Target, a bacterial VOC domain-containing protein: MKIHHIGYVVKNIDKYKQNLIIKKSIKKVYDKIQKAELELIQADNILIELIEPQDKSAFTYNFLKNGGGYHHLCYEVNSLDEAFDIIKKNRMIKVLEPMYAVLLDAYVVFAYNRNKEMTEFVICQKK

Starting design, a 64-residue minibinder: MTAEEKIDEIWEELSEMLEELEEALKKEFGSDDPSDYFLEYMQLAQPFLAEFIKKKDEIEEEAQ

The predicted pose of the binder on its target:
């Protein structure tokens, strides 16, 4: 199981990026489900998902108002069953059924741990 | 009951409440697609999550 990216909530992606050491920008989209601008960047050997909530109803708006920053880890899994098994083994609570993540072009599953921290699983069916 | 067992119990109660919340939202929105009720779920789930953290902290303080 491999970490795909770190999710990081910021007030403004373009301004925040000016102070980062970035190898490249991979993709930037607006996600209408989350109501946020999302940008996947590569910082050396890790990927960072920068998350900029666009209005007060955005999923991460209150998180931003409380300081923003590190929000979640996303892990790569090969199937939904693998994600559900990990969630069960680690005593997490699954958050909703799988959803399509436009930034990742893949289905994802969210879960909470007992620290109230969100974890994301991206379904990467490699053959 | 040990502190861990008490926390396990309230964690399971939270899991059940969140499952019930999702089922209620599916019915209200007439949809099995979570993208249709994602924001509503996340908003309505927050009080349950906050209550869990409060109860967990109280249990851990009593066990010290």
């Amino acid at each position: 199981m491999k970490i795909h990216h770190i999710g990081y909530v910021v007030k403004n992606i373009d301004k925040y990026k000016q102070n980062l050491i970035i190898k490249k920008s991979i993709k930037k989209v607006y996600d209408k489900i989350q109501k946020a601008e999302l940008e996947l960047i590569q910082a050396d050997n890790i990927l960072i998902e920068l998350i900029e909530p666009q209005d007060k109803s955005a999923f991460t708006y209150n998180f931003l108002k409380n300081g923003g920053g590190y929000h979640h880890l996303c892990y790569e899994v090969n199937s939904l069953d693998e994600a559900f098994d990990i969630i069960k083994k680690n005593r997490m609570i699954k958050v909703l059924e799988p959803m399509y993540a436009v930034l990742l072009d893949a289905y994802v599953v969210f879960a909470y741990n007992r620290n109230k921290e969100m974890t994301e699983f991206v379904i990467c069916q490699k053959k | 009951m040990t502190a861990e067992e008490k926390i396990d119990e309230i964690w399971e109660e939270l899991s059940e409440m969140l499952e019930e919340l999702e089922e209620a939202l599916k019915k209200e929105f007439g949809s099995d697609d979570p993208s249709d009720y994602f924001l509503e779920y996340m908003q309505l789930a927050q009080p349950f999550l906050a209550e869990f953290i409060k109860k967990k902290d109280e249990i851990e303080e009593e066990a010290q």

The site combines target strands carrying M99, F110, Y112 and K116 with loops bearing I33, F59, R91, I93, L96, R114 and N115. The binder's first helix runs past target R91 and I93, while its second stretches from target I33 to K116. Nothing here was tested in a lab: all structures and binding outcomes are computed. Every swap is in the binder, and the best design so far is called the current lead.

## Variant 1

Q: What do D8N, E22P, F38M and K56R do to the starting design?

A: Predicted binding is reduced. N8 gives up salt bridges to target R91 and R114, M38 no longer reaches target F110, and P22 still touches target L96 but may strain the first helix. These likely costs seem to outweigh R56's new hydrogen bonds to target R114 and N115. The start remains the current lead.

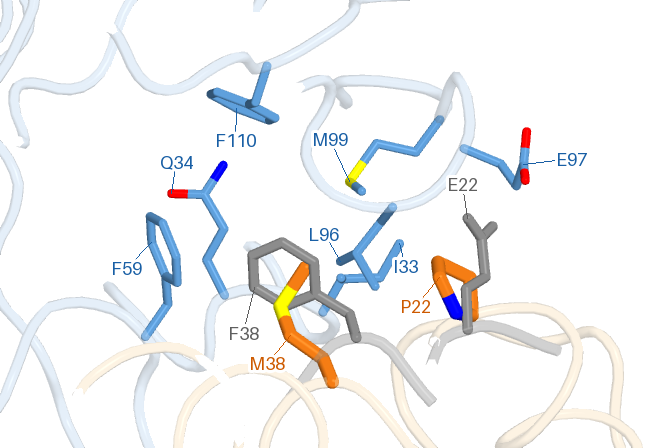
F38M and E22P near target F59, L96 and F110, with old side chains gray, new ones orange and target residues blue. In every panel, a dashed line is a polar contact in that particular model; the description keeps to bonds found in a majority of the models.

## Variant 2

Q: How does the binder fare with D8R, L14F and F38S?

A: Predicted binding is sharply reduced, with no reliable placement on the target. R8 would face the positive target R91 and R114, F14 adds bulk at target I93, and serine is small and polar for F38's greasy patch. Any could contribute.

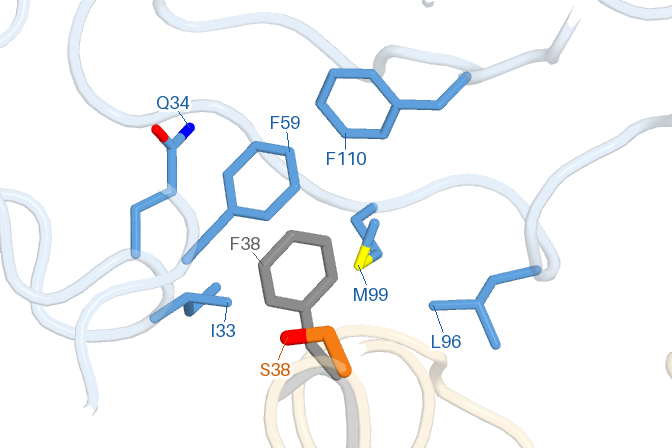
F38S, laid onto the earlier pose, near target I33, F59 and F110.

## Variant 3

Q: What follows from E4Q, S35A, L39N and K56R?

A: Predicted binding is improved. N39 replaces leucine's packing with hydrogen bonds to the backbone of target I33 and F59. R56 bonds to target N115 and the R114 backbone, which lysine only grazed. Exposed backbone suits such polar partners, which may offset Q4's lost salt bridge to target R91. A35 stays against target I33. All four swaps enter the current lead.

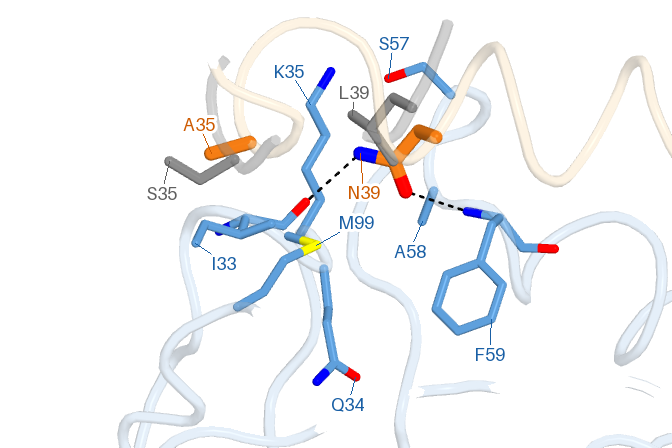
L39N and S35A beside target I33, S57, A58 and F59.

## Variant 4

Q: Does S15E alone matter?

A: Predicted binding is essentially unchanged. Glutamate rests on target I93 as serine did, and its charge finds no partner. The current lead keeps S15.

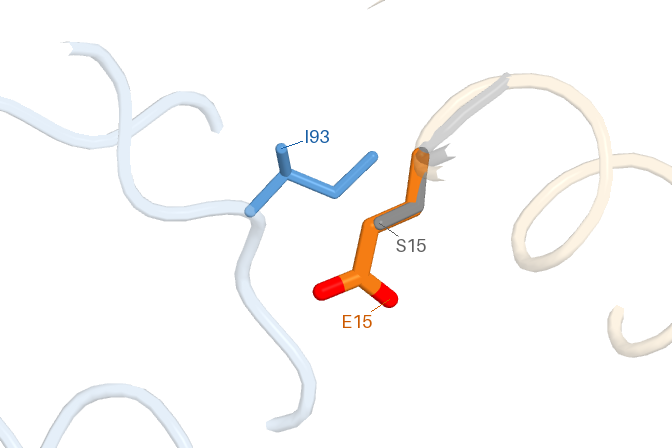
S15E next to target I93.

## Variant 5

Q: What about L18K, E22Y, F38Q and F52Y?

A: Predicted binding is greatly reduced, and the docking becomes uncertain. K18 brings charge near target I93, and Q38 an amide to a hydrophobic patch, both plausible costs. The effects of tyrosines near target L96 and R114 cannot be separated out.

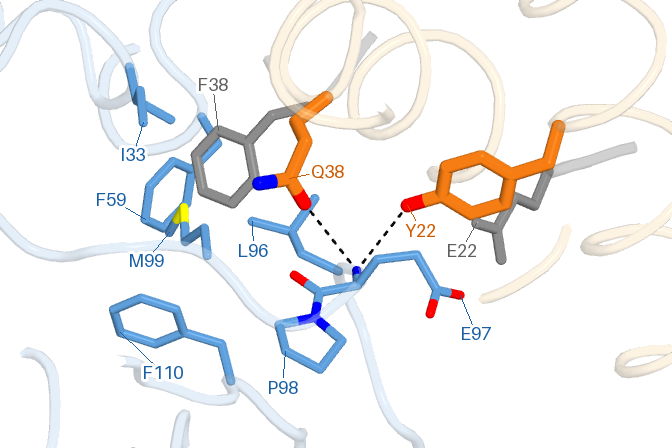
F38Q and E22Y near target F59, L96 and E97.

## Variant 6

Q: Where do A35L, F38I, N39W and Q43S take the design?

A: To heavily reduced predicted binding, without a dependable complex. L35 adds bulk by target I33, and I38 lacks the flat ring. Tryptophan probably cannot reproduce N39's backbone hydrogen bonds, and serine may be too short for those Q43 makes to target S57 and A58.

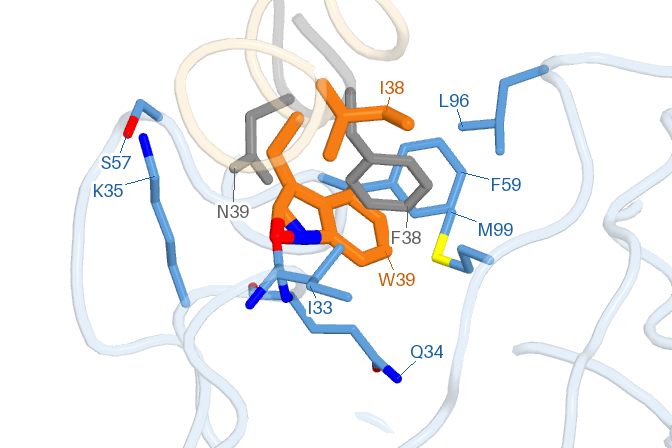
N39W and F38I near target I33, S57 and F59.

## Variant 7

Q: What happens with S15E, Q43I and A50S?

A: Predicted binding is improved, and all three join the current lead. I43 trades backbone hydrogen bonds for hydrophobic packing on target F59, while S50's hydroxyl bonds to target K116, which alanine only brushed. E15 stays on target I93 and made no difference alone, so the gain probably involves the other two.

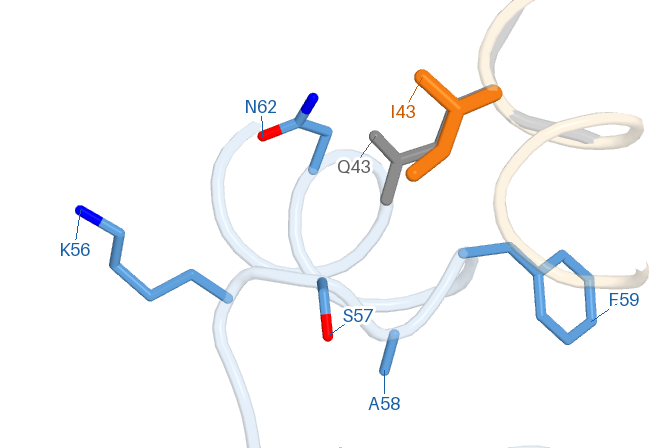
Q43I beside target S57, A58 and F59.

## Variant 8

Q: How do E15F, F38L and Q46Y perform?

A: Predicted binding is much reduced, and no clear arrangement emerges. F15 puts a ring by target I93, L38 offers less surface than phenylalanine, and Y46 replaces a glutamine hydrogen-bonded to target Y112. Their shares are unknown.

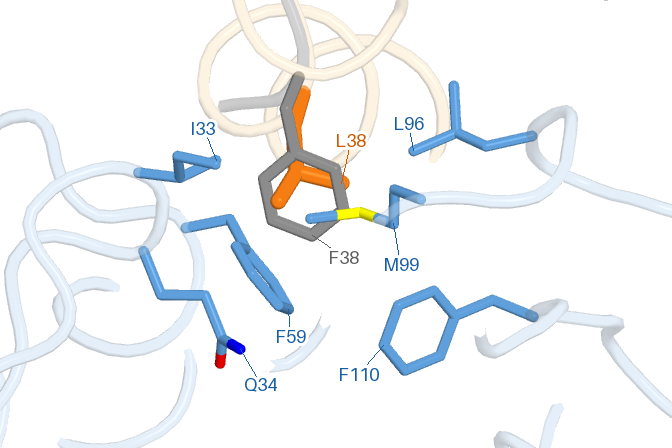
F38L among target I33, F59, L96 and F110.

## Variant 9

Q: What comes of E15L, I53F and R56P?

A: A steep reduction in predicted binding, with the binder's position in doubt. Proline cannot make R56's hydrogen bonds and tends to break helices. F53 might also crowd target N115 and K116, and the role of L15 at target I93 is unclear.

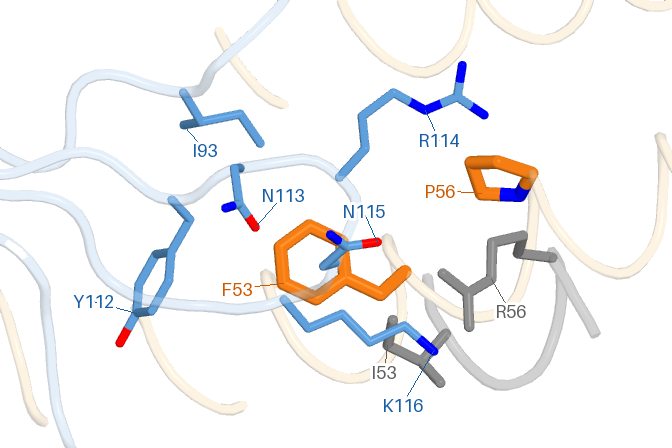
I53F and R56P by target R114, N115 and K116.

## Variant 10

Q: What is the effect of Q4D, E15Y, F38K and N39D?

A: Predicted binding is severely reduced, leaving no trustworthy structure of the pair. K38 would put charge into the hydrophobic patch, and aspartate, unlike N39, cannot donate a hydrogen bond from its side chain. These are likelier culprits than the peripheral D4, though Y15 at target I93 may contribute.

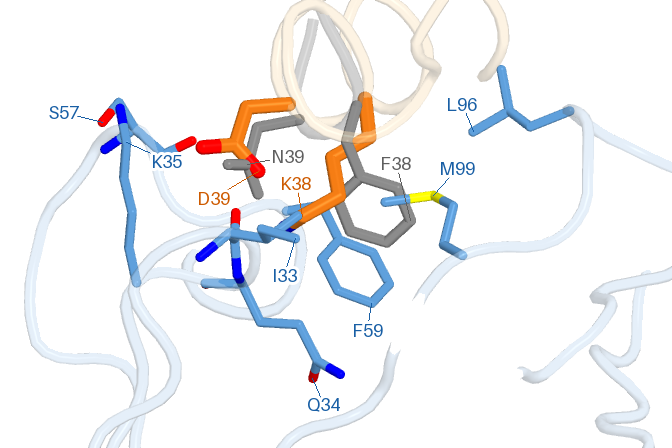
F38K and N39D, overlaid on the earlier pose, near target I33, F59 and L96.

## Variant 11

Q: What does A45V do by itself?

A: Predicted binding is improved, and V45 enters the current lead. Alanine had no consistent target contact, and valine only skims target Y112. Nearby, binder M42 shifts from target F110 and M118 toward L96. A snugger fit is possible, but the contacts do not clearly explain the gain.

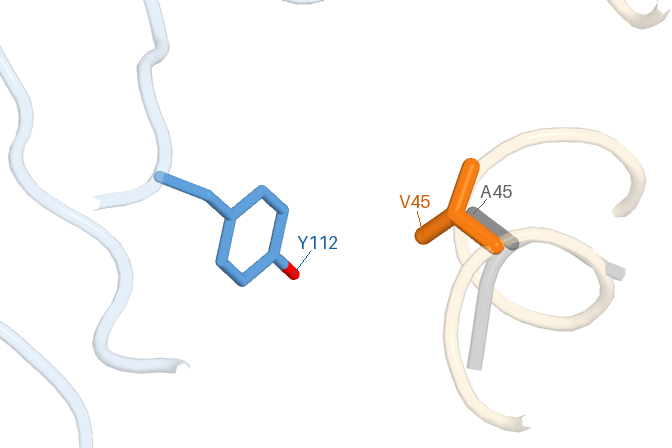
A45V near target Y112.

## Variant 12

Q: How about I7V, F38Y, Y41F and F52M?

A: Predicted binding is drastically reduced, and the binder finds no convincing seat. Y38 keeps the ring but adds a hydroxyl that the hydrophobic patch may not accommodate. V7 and M52 also alter the surface near target R114, and F41 drops a hydroxyl near target V95, so the cause stays open.

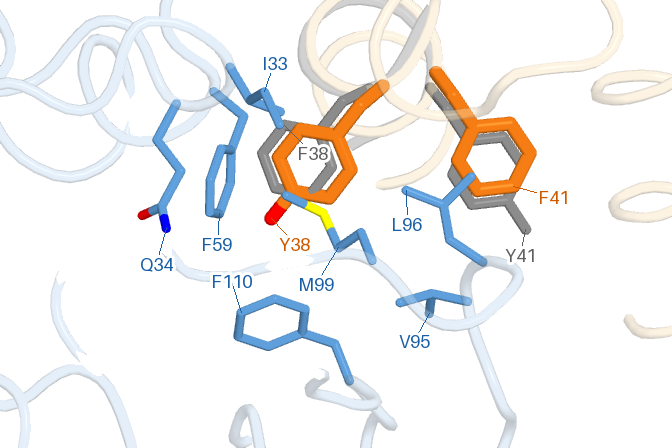
F38Y and Y41F near target V95, L96 and F110.

## Variant 13

Q: Does Y37F make a difference?

A: Predicted binding is about the same. Either ring lies against target L96, suggesting that the hydroxyl adds little. Y37 stays in the current lead.

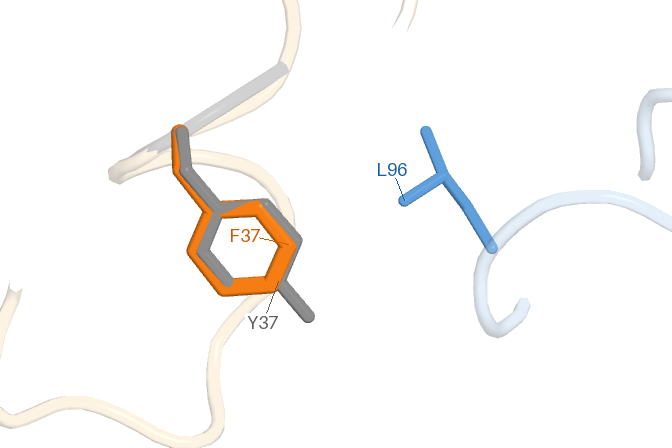
Y37F against target L96.

## Variant 14

Q: What results from P34Y, I43L, V45G and R56K?

A: Predicted binding is reduced. Y34 gains hydrogen bonds to the backbone of target P98 and M99, but L43 leaves target F59, G45 loses touch with target Y112, and K56 lacks arginine's hydrogen bonds. Glycine may also loosen the helix. Gains at one spot apparently fail to cover losses elsewhere.

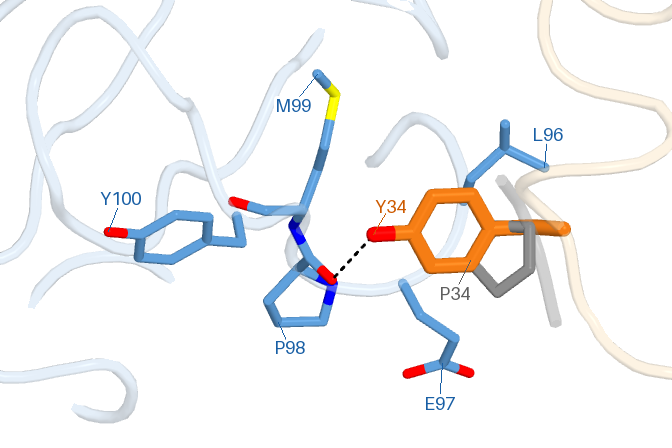
P34Y beside target L96, E97, P98 and M99.

## Variant 15

Q: How do L14M, E15Y, M42H and F52H play out?

A: Predicted binding is strongly reduced. M14 stays on target I93, Y15 bonds to the backbone of target M92 and K94, and H42 bonds to target Y112. However, H52 loses target R114, as does D8's salt bridge, and W11 loses its bond to the target R91 backbone. Those losses, or burying a polar histidine at 42, may be responsible.

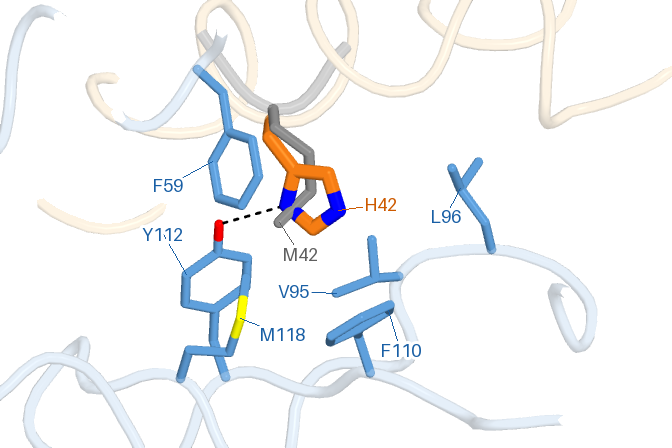
M42H among target F59, F110, Y112 and M118.

## Variant 16

Q: What does Y41W change?

A: Predicted binding is reduced. Tryptophan covers target V95 and L96 as tyrosine did, but binder F38 loses target Q34 and M42 moves from target L96 to M118. The larger ring may displace its neighbors.

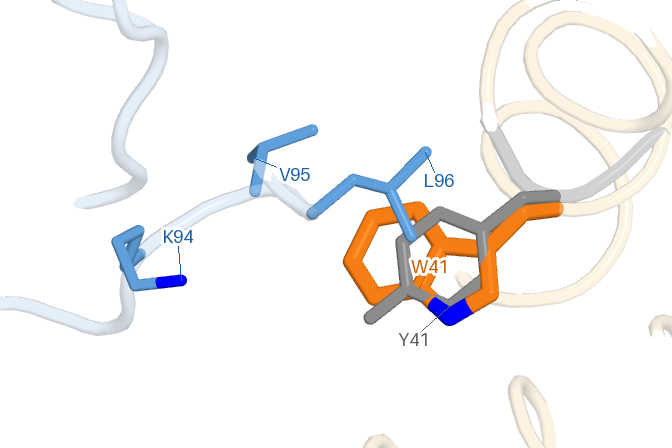
Y41W over target V95 and L96.

## Variant 17

Q: What do D8N, F38L and Q46I produce?

A: Greatly reduced predicted binding, with no credible docking. The swaps remove the charge paired with target R91 and R114, the ring on target F110, and the amide bonded to target Y112. Each loss could matter.

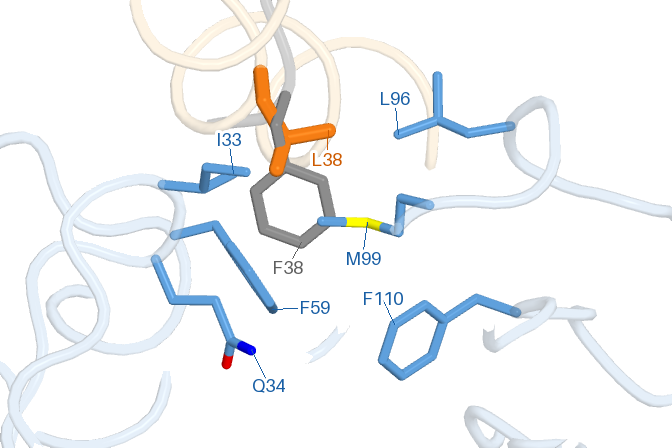
F38L near target F59, M99 and F110.

## Variant 18

Q: How does R56I fare alone?

A: Predicted binding is sharply reduced. Isoleucine touches target R114 but cannot replace the hydrogen bonds to its backbone and to target N115. D8's salt bridges and W11's hydrogen bond to target R91 also vanish, suggesting that R56 helps position both helices.

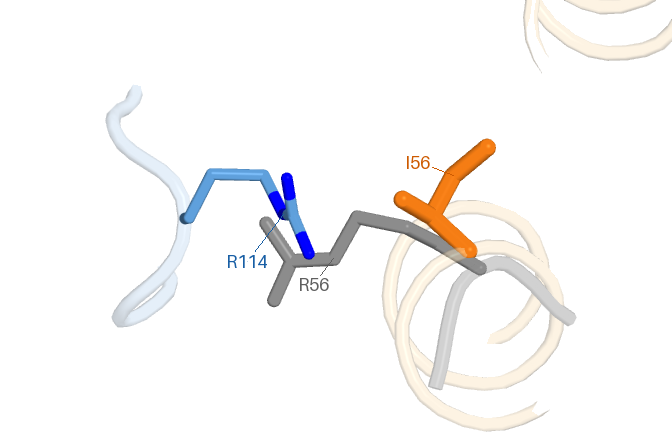
R56I by target R114, with the old binder laid onto the new pose.

## Variant 19

Q: And what of L49N?

A: Predicted binding is heavily reduced, and the binder's placement becomes unreliable. Leucine nestles against target Y112 and K116. Asparagine is similar in size but polar, so the position probably needs a hydrophobic side chain.

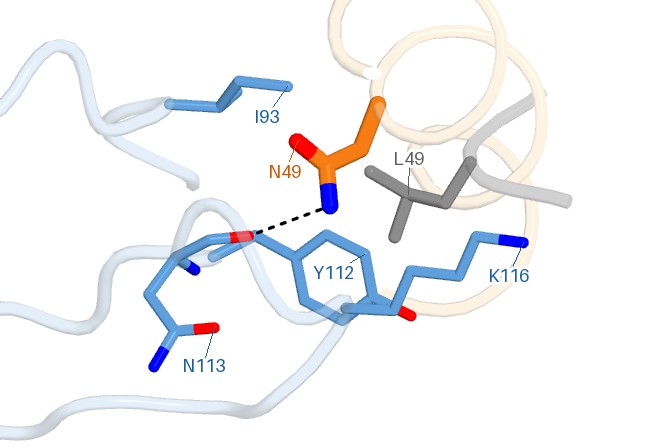
L49N near target Y112 and K116.

## What the target wants

The best design is variant 11, carrying E4Q, S15E, S35A, L39N, Q43I, A45V, A50S and K56R. Its modelled interface is confident, and its predicted binding is greatly improved over the start.

Final sequence: MTAQEKIDEIWEELEEMLEELEEALKKEFGSDDPADYFNEYMILVQPFLSEFIKKRDEIEEEAQ

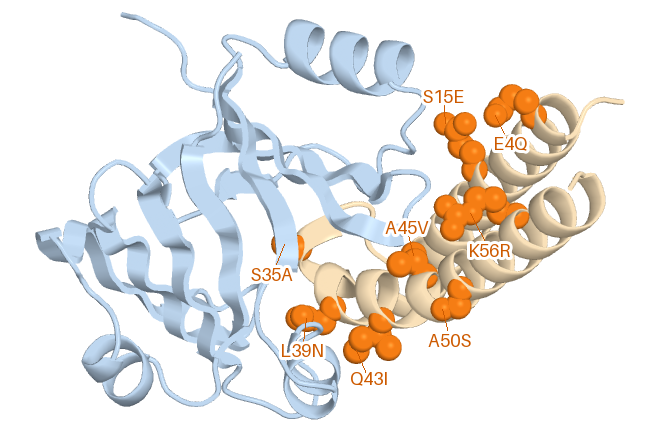
The final complex, target pale blue and binder pale orange, with side chains that differ from the start as orange spheres.

The predictions favor a hydrophobic second helix with polar anchors. Binder F38 covers target I33, F59, L96, M99 and F110, supported by Y41, M42 and I43, while L49 meets target Y112 and K116. Every variant replacing F38 has reduced predicted binding, though none changes it alone. Single swaps support leucine over asparagine at 49, valine over alanine at 45, and tyrosine over tryptophan at 41.

The best-supported polar anchor is binder R56, bonded to target R114 and N115. The favored design also has hydrogen-bonding side chains at 39, 46 and 50, and acidic D8 and aromatic W11 facing target R91 and R114. Position 37 accepts tyrosine or phenylalanine, and 15 accepts serine or glutamate, whereas large hydrophobic residues at 15 appear only in variants that fare far worse.

The predictions argue against putting polar groups into the hydrophobic contacts, stripping the anchors of their hydrogen bonds or charge, and adding bulk that disturbs neighboring contacts.